Designing a nanobody against the flagellar export chaperone FliS

The site on Domibacillus FliS poses a problem of mixed chemistry. Its largely helical surface sets greasy side chains among acidic and basic ones, so a binder must cover nonpolar patches while finding partners for the charges beside them.

Target sequence: MNRKQAREMYVQNAIATASPVEMASLLLQESIKCMKKAKVSMEGSNRFEQNLHLKRAQQCIMEIVPFLNEKTKEGQSVSIVYRRINAMLVEANVKSDLVLIDEAERMVSSLYQAWQDSRKPQ

Starting nanobody: QVQLVESGGGLVQAGGSLRLSCAASRSISGIDVMGWYRQAPGKQRELVADITRRGRTVYADSVKGRFTIARDNAKNTAYLQMNSLKPEDTAVYYCNALKYGRGIDDLWGQGTQVTVSS

The predicted pose of the binder on its target:
């Protein structure tokens, strides 16, 4: 197992053992990283890397959805936002649209801040 | 309080057209995304179309080529042109607005019924 593969296994294990808030934070951070890589790939006309990074970003976003409490109004609303981000990333990939990736990244950053704020003691 | 108000729904025969409008009840600034969702009885609310402040659009696969979304940023108003309507498009259509910050603030309309008869 090379160093890159070992790092990927470690991130996956951390997600599996983290609390729901910590898990969502890690997935949102990874998604942002992937979106940044996708933008670089897109600017360089590297379609293969663009697709790879955008699909990974989508995976991170959609992994959060099952942990949302959709029995509540708030959980339903948040679930809709996550699904909207996924749709934006799909469209951005199809159209190679940097502006859509930028919009998705801002949405994810806003969600990340909300999750971070929920961890603060009162 | 600011509310989103939908108009333009109704009953139409299959193959027909409708145009939905959504406007804020008061002037508000900084709406980043406006869009339309729909919900049929017993189903989850699903995205129909969204449009960003910079004019980028996302459509559900089921409506691509038939529906067109537009917005007027100065009036904070969104429009959904629905052509070639099918009975499967029957639902309550909700307007939605998103504003980004520390978190995402959303606004929803009360919904307008669209019924497409065969």
């Amino acid at each position: 197992m090379n160093r890159k593969q070992a790092r990927e296994m470690y991130v996956q294990n951390a997600i599996a053992t983290a609390s729901p808030v910590e898990m969502a934070s890690l997935l949102l951070q990874e998604s942002i990283k992937c979106m940044k890589k996708a933008k670089v790939s897109m600017e360089g006309s590297n379609r293969f890397e663009q697709n790879l990074h955008l699909k990974r970003a989508q995976q991170c976003i959609m992994e959060i959805v099952p942990f949302l409490n959709e029995k509540t109004k708030e959980g339903q609303s948040v679930s809709i936002v996550y699904r909207r981000i996924n749709a934006m990333l799909v469209e951005a990939n199809v159209k190679s649209d940097l502006v859509l990736i930028d919009e998705a990244e801002r949405m994810v950053s806003s969600l990340y801040q909300a999750w971070q704020d929920s961890r603060k003691p009162q | 309080q600011v509310q989103l108000v939908e108009s333009g729904g109704g009953l139409v025969q299959a193959g027909g057209s409708l145009r939905l409008s959504c406007a804020a009840s008061r002037s508000i600034s900084g709406i980043d995304v406006m869009g339309w969702y729909r919900q049929a009885p017993g189903k989850q609310r699903e995205l129909v179309a969204d449009i960003t402040r910079r004019g980028r659009t996302v459509y559900a696969d089921s409506v691509k080529g038939r529906f067109t979304i537009a917005r007027d940023n100065a009036k904070n108003t969104a429009y959904l042109q629905m052509n070639s309507l099918k009975p499967e498009d029957t639902a309550v259509y909700y307007c939605n607005a998103l504003k980004y910050g520390r978190g995402i603030d959303d606004l929803w309309g009360q919904g307008t019924q669209v019924t497409v008869s065969s």

Both the complexes and the binding outcomes here are computed predictions, not measurements. Numbering runs sequentially along each chain, and residues belong to the nanobody unless called the target's. Each mutant is compared with the parent, the best design so far.

1. Do methionine in place of Arg54 (CDR2) and phenylalanine in place of Tyr100 (CDR3) help or hinder? Result: A large predicted hindrance. In the parent, Arg54 rests on target Val99, and Tyr100 on target Arg106 and Met107. The mutant loses a charge and a hydroxyl and has no reliable pose, so neither mutation can be singled out.

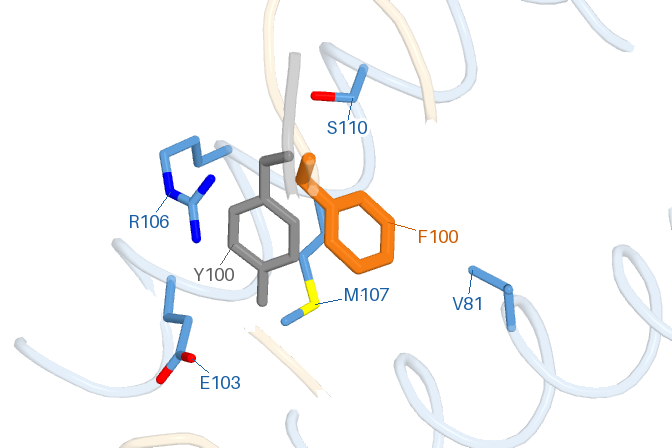
Phenylalanine in place of Tyr100 near target Arg106 and Met107, with the old side chain gray, the new orange and target residues blue. Only one of the repeated predictions is pictured each time, with dashes for its possible hydrogen bonds; some don't hold up in repeat predictions, and the text doesn't count them.

2. With serine in place of Arg56 in CDR2, does predicted binding drop? Result: Yes, sharply. Arginine lies against target Val99 and forms a salt bridge with target Asp97. The mutant cannot be placed confidently; serine is probably too small to cover this patch.

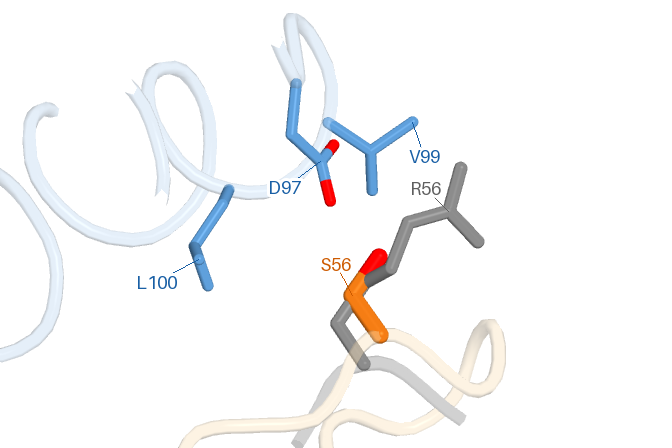
Serine in place of Arg56, near target Asp97, Val99 and Leu100.

3. Does serine in place of Thr52 in CDR2 tighten or loosen the modelled complex? Result: It loosens it greatly. Threonine presses against target Glu103. Serine keeps the hydroxyl yet gives no dependable pose, suggesting that the methyl group supports packing or loop shape.

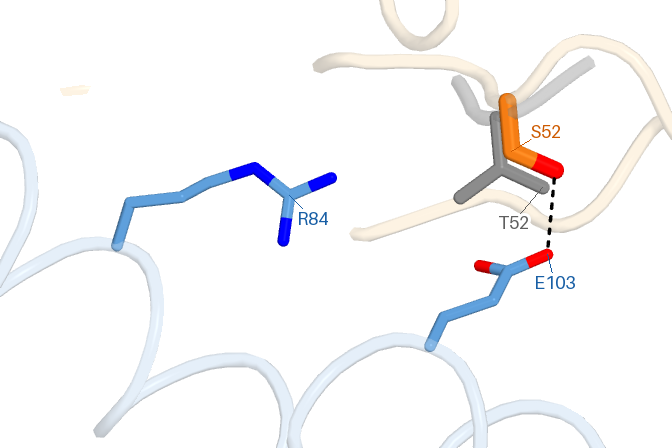
Serine in place of Thr52, near target Arg84 and Glu103.

4. Would you keep a mutant with leucine in place of Arg56 and aspartate in place of Gly101 (CDR3)? Result: Drop it; predicted binding suffers badly. The parent has Arg56 paired with target Asp97 and the Gly101 backbone hydrogen-bonded to target Ser110. A charged side chain could crowd that close approach, but with two mutations and no trustworthy pose, the cause stays open.

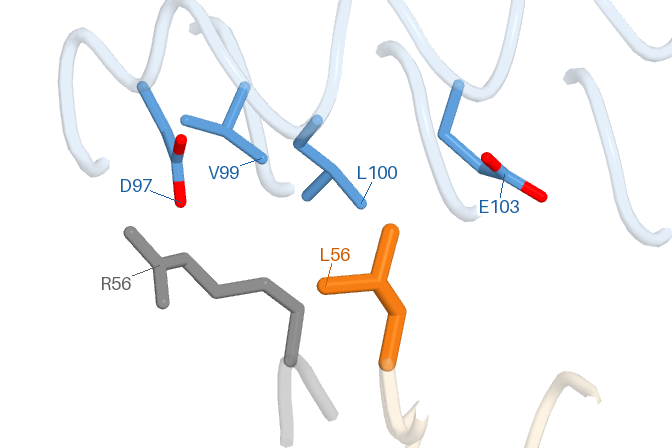
Leucine in place of Arg56, near target Asp97, Val99 and Leu100.

5. Imagine glutamate in place of Asp50 in CDR2. How would affinity compare? Result: It is predicted to be far lower. Aspartate forms a salt bridge with target Arg84. Glutamate preserves the charge but leaves the pose uncertain, so the pairing may have no room for an extra carbon.

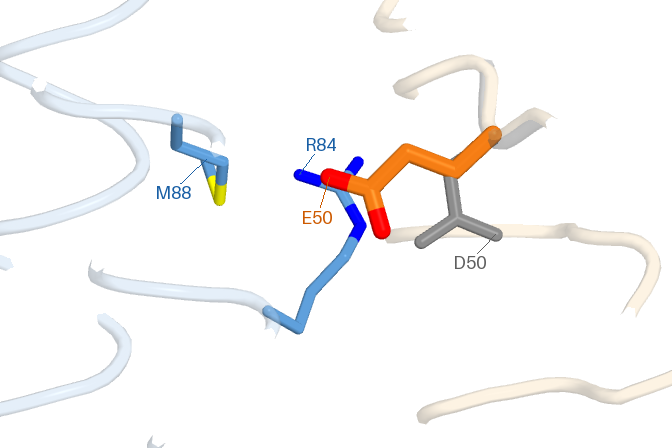
Glutamate in place of Asp50, laid onto the parent's pose near target Arg84 and Met88.

6. What is your verdict on tyrosine in place of Arg56 with serine in place of Asp106 (CDR3)? Result: A hindrance, by prediction. Tyrosine still meets target Val99 but gives up the salt bridge to target Asp97. Serine only grazes target Ser77, which aspartate hydrogen-bonds. Arg54 and Val58 also lose packing, so the cost may be shared.

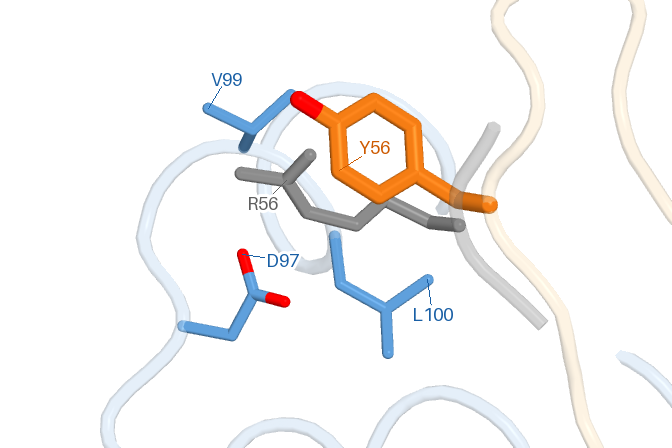
Tyrosine in place of Arg56, near target Asp97, Val99 and Leu100.

7. Judge leucine in place of Ile51 (CDR2) with leucine in place of Arg56: does predicted binding drop? Result: No, it climbs, and this mutant becomes the parent. Leu56 trades the salt bridge for packing on target Val99 and Leu100, a natural match for a greasy side chain, although Gly103 and Ile104 each lose a contact. Position 51 makes no steady contact before or after, but an indirect contribution remains possible. The gain casts suspicion on Asp101 in mutant 4.

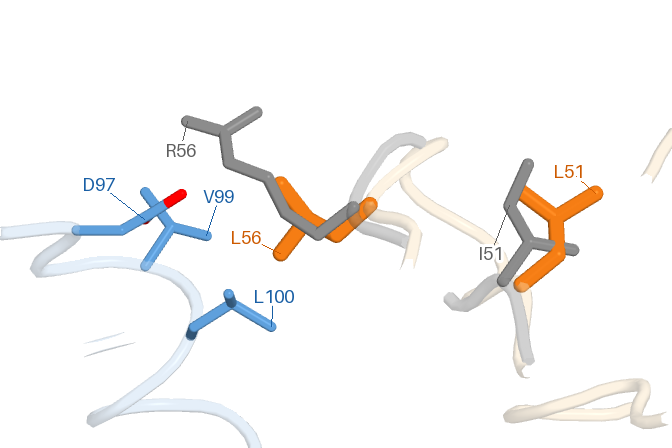
Leucines in place of Ile51 and Arg56, with target Asp97, Val99 and Leu100.

8. In the model, does glutamate in place of Leu98 in CDR3 tighten or loosen the complex? Result: It loosens it severely. Leucine packs against target Arg84. An acid might seem a good partner, but no convincing pose emerges. This position probably serves as nonpolar cover for the arginine's stem.

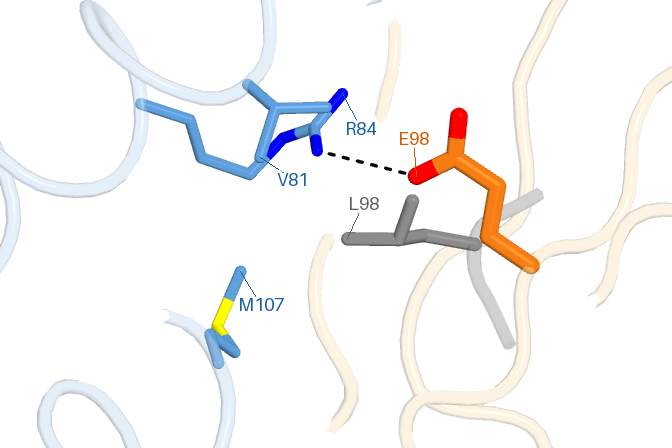
Glutamate in place of Leu98, near target Val81, Arg84 and Met107.

9. Would you keep or drop glutamine in place of Asp106? Result: Keep it; predicted binding improves, making this the new parent. Aspartate now only brushes target Ser77. Glutamine hydrogen-bonds to that residue's backbone and side chain and to target Arg84, and packs on target Val81. Ile104 also regains target Met107. Longer reach and an amide that both donates and accepts hydrogen bonds plausibly explain the gain.

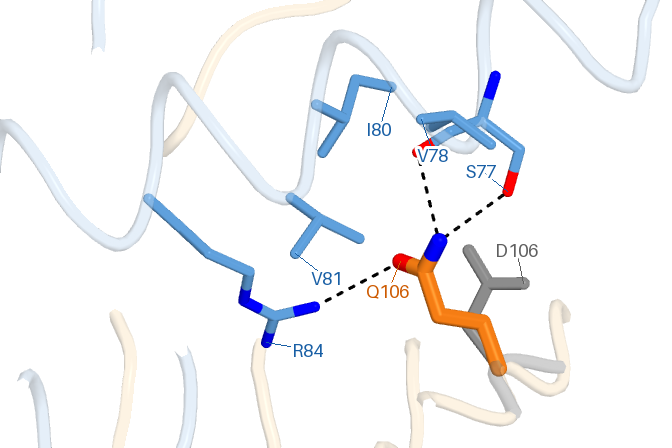
Glutamine in place of Asp106, near target Ser77, Val81 and Arg84.

10. Picture phenylalanine in place of Tyr100 and tyrosine in place of Arg102, both in CDR3. How would affinity compare? Result: Much lower, the model predicts. In this parent, Tyr100 hydrogen-bonds to target Glu103, while Arg102 lies on target Gln113 and pairs with target Asp117. The mutations remove the hydroxyl and the charge, and no firm pose remains. Either loss could be responsible.

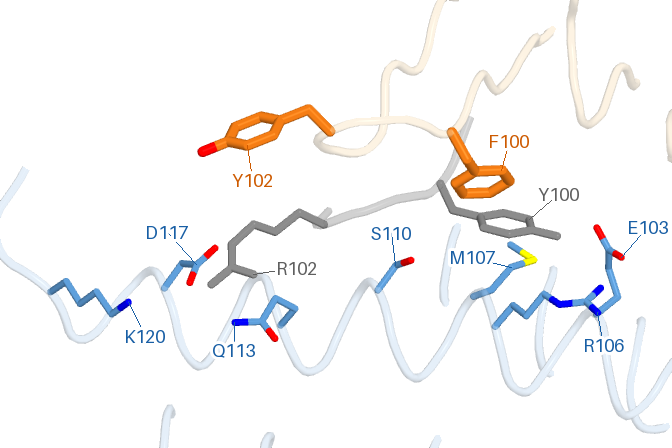
Phenylalanine in place of Tyr100 and tyrosine in place of Arg102, laid onto the parent's pose near target Glu103, Gln113 and Asp117.

11. Do serine in place of Leu56 and isoleucine in place of Val58, both in CDR2, help or hinder? Result: They hinder predicted binding. Isoleucine keeps valine's contacts with target Ala87, Met88 and Glu91 and adds target Leu100. Serine, however, scarcely reaches the target Val99 and Leu100 that leucine covers, making it the likelier culprit.

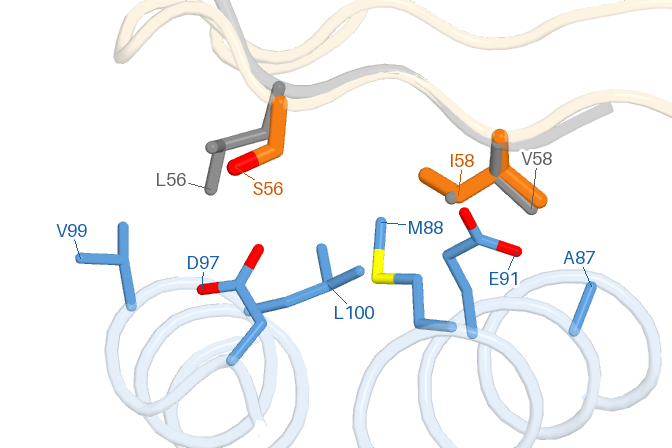
Serine in place of Leu56 and isoleucine in place of Val58, near target Met88, Val99 and Leu100.

12. With glycine in place of Leu56 and proline in place of Leu98, does modelled binding drop? Result: Yes, it drops. Glycine all but abandons target Val99 and Leu100. Proline hardly meets target Arg84 and leaves target Met107, both of which Leu98 covers. Val33 moves against those two, apparently without making up for the missing leucines.

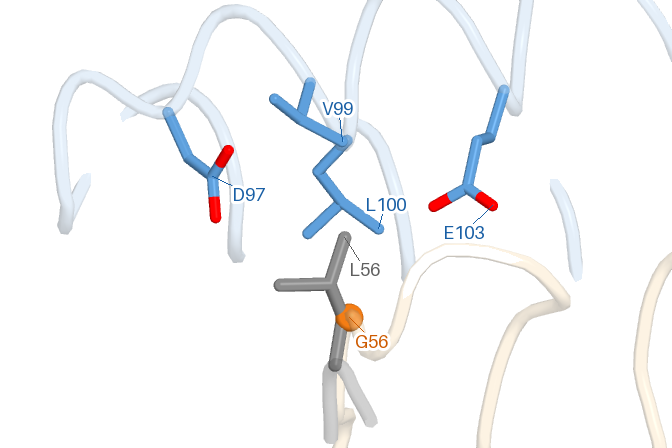
Glycine in place of Leu56, near target Val99 and Leu100.

13. Do threonine in place of Leu56 and leucine in place of Asn96 (CDR3) tighten or loosen the computed complex? Result: They loosen it. Threonine holds target Leu100 but loses target Val99. Leucine cannot make asparagine's hydrogen bond to target Arg84 and merely skims target Ile80. Framework Tyr37 also lets go of that arginine, so both thinner packing and lost hydrogen bonds may contribute.

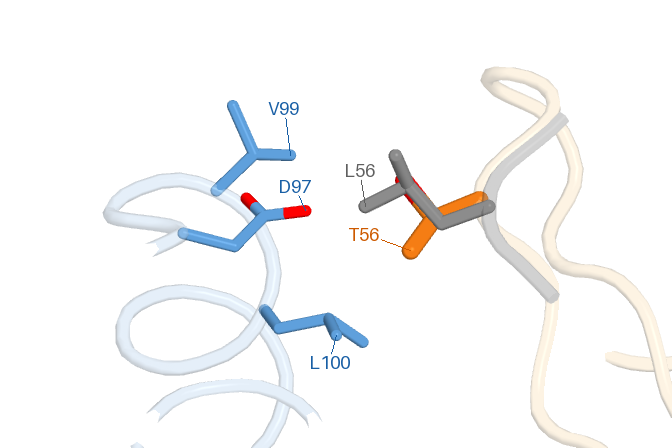
Threonine in place of Leu56, near target Val99 and Leu100.

14. Is valine in place of Gly103 in CDR3 worth keeping? Result: No; predicted binding suffers. Glycine lightly touches target Ser110 and Ala114, whereas valine finds no lasting contact. Leu98 and Ile104 both slip off target Met107, suggesting that glycine allows a loop shape that seats these residues.

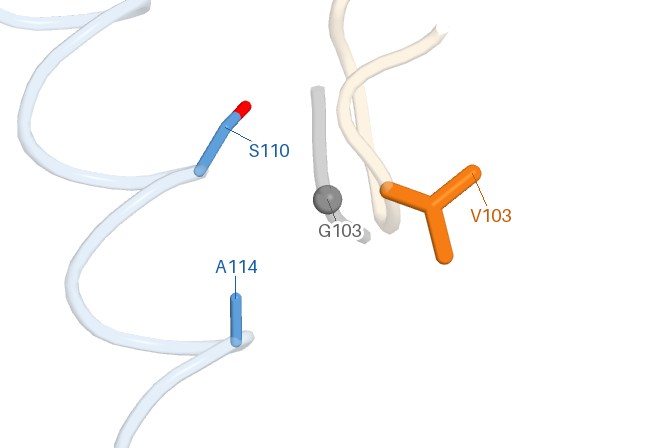
Valine in place of Gly103, near target Ser110 and Ala114.

15. Suppose the only mutation is aspartate in place of Tyr100. How would affinity compare? Result: Expected affinity is far lower. Tyrosine spans target Glu103, Arg106 and Met107 and hydrogen-bonds to the glutamate. The mutant has no credible pose; aspartate presumably forfeits the ring's packing and may repel that glutamate.

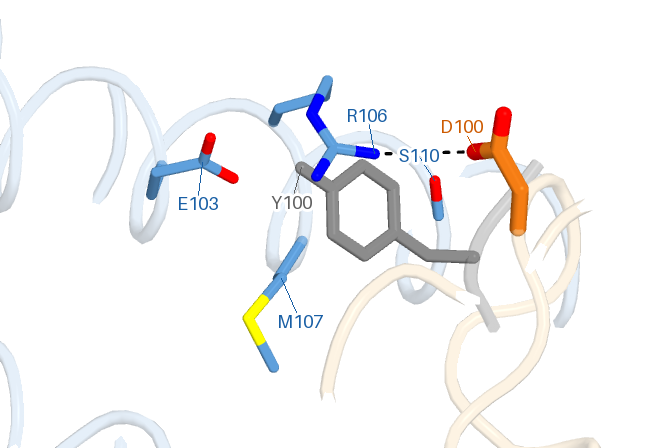
Aspartate in place of Tyr100, near target Glu103, Arg106 and Met107.

16. Are tryptophan in place of Val33 (CDR1) and threonine in place of Gly101 a help or a hindrance? Result: A major hindrance in the model. Val33 sits at the edge of contact with target Arg84 and Glu103, and the Gly101 backbone bonds to target Ser110. No reliable pose forms. Added bulk at either position could crowd the interface, though neither is tested alone.

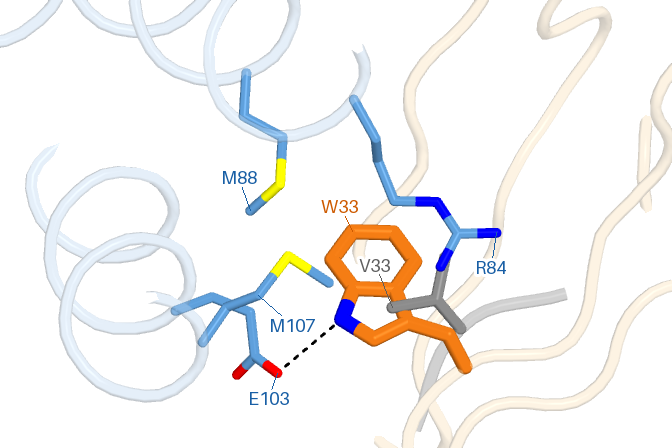
Tryptophan in place of Val33, near target Arg84, Glu103 and Met107.

17. Judge phenylalanine in place of Gln106: does predicted binding drop? Result: Yes, steeply. Glutamine hydrogen-bonds to target Ser77 and Arg84 while resting on target Val81. A phenyl ring cannot supply those bonds, which probably explains why the mutant lacks a settled pose.

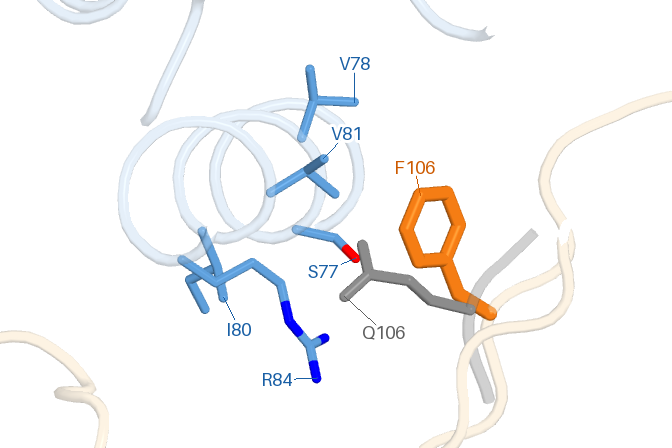
Phenylalanine in place of Gln106, laid onto the parent's pose near target Ser77, Val81 and Arg84.

The best design is mutant 9, carrying Leu51, Leu56 and Gln106. It has a confidently modelled interface and is predicted to bind far better than the starting nanobody.

Final sequence: QVQLVESGGGLVQAGGSLRLSCAASRSISGIDVMGWYRQAPGKQRELVADLTRRGLTVYADSVKGRFTIARDNAKNTAYLQMNSLKPEDTAVYYCNALKYGRGIDQLWGQGTQVTVSS

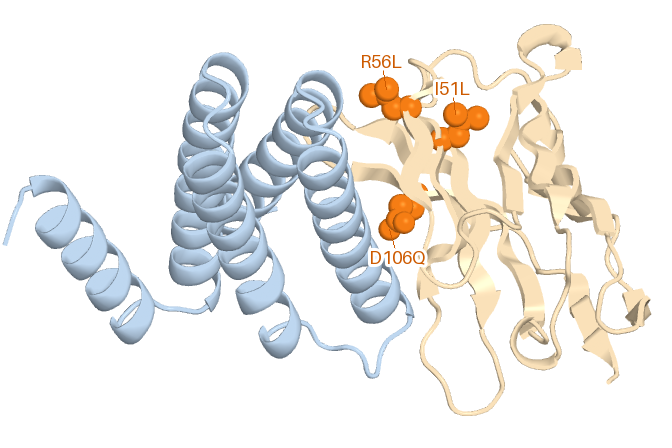
The final complex, with the target pale blue, the binder pale orange and side chains that differ from the start as orange spheres.

What does this target want? The predictions favor a closely fitted partnership around target Arg84: a short acid at binder position 50, hydrogen bonds from Tyr37, Asn96 and Gln106, and nonpolar cover from Leu98. They favor leucine at 56, modelled alongside Leu51, over target Val99 and Leu100; threonine at 52 against target Glu103; and tyrosine at 100 across target Glu103, Arg106 and Met107. Val58, Ile104 and Trp108 add packing, while Lys64 and Arg102 pair with target Glu91 and Asp117, though none of these is varied alone.

The predictions argue against small side chains at 56, acids at 98 or 100, phenylalanine at 106 and replacing Gly103 or, less certainly, Gly101. Even conservative changes at 50 and 52 fare poorly, so length and shape appear to matter here as much as charge.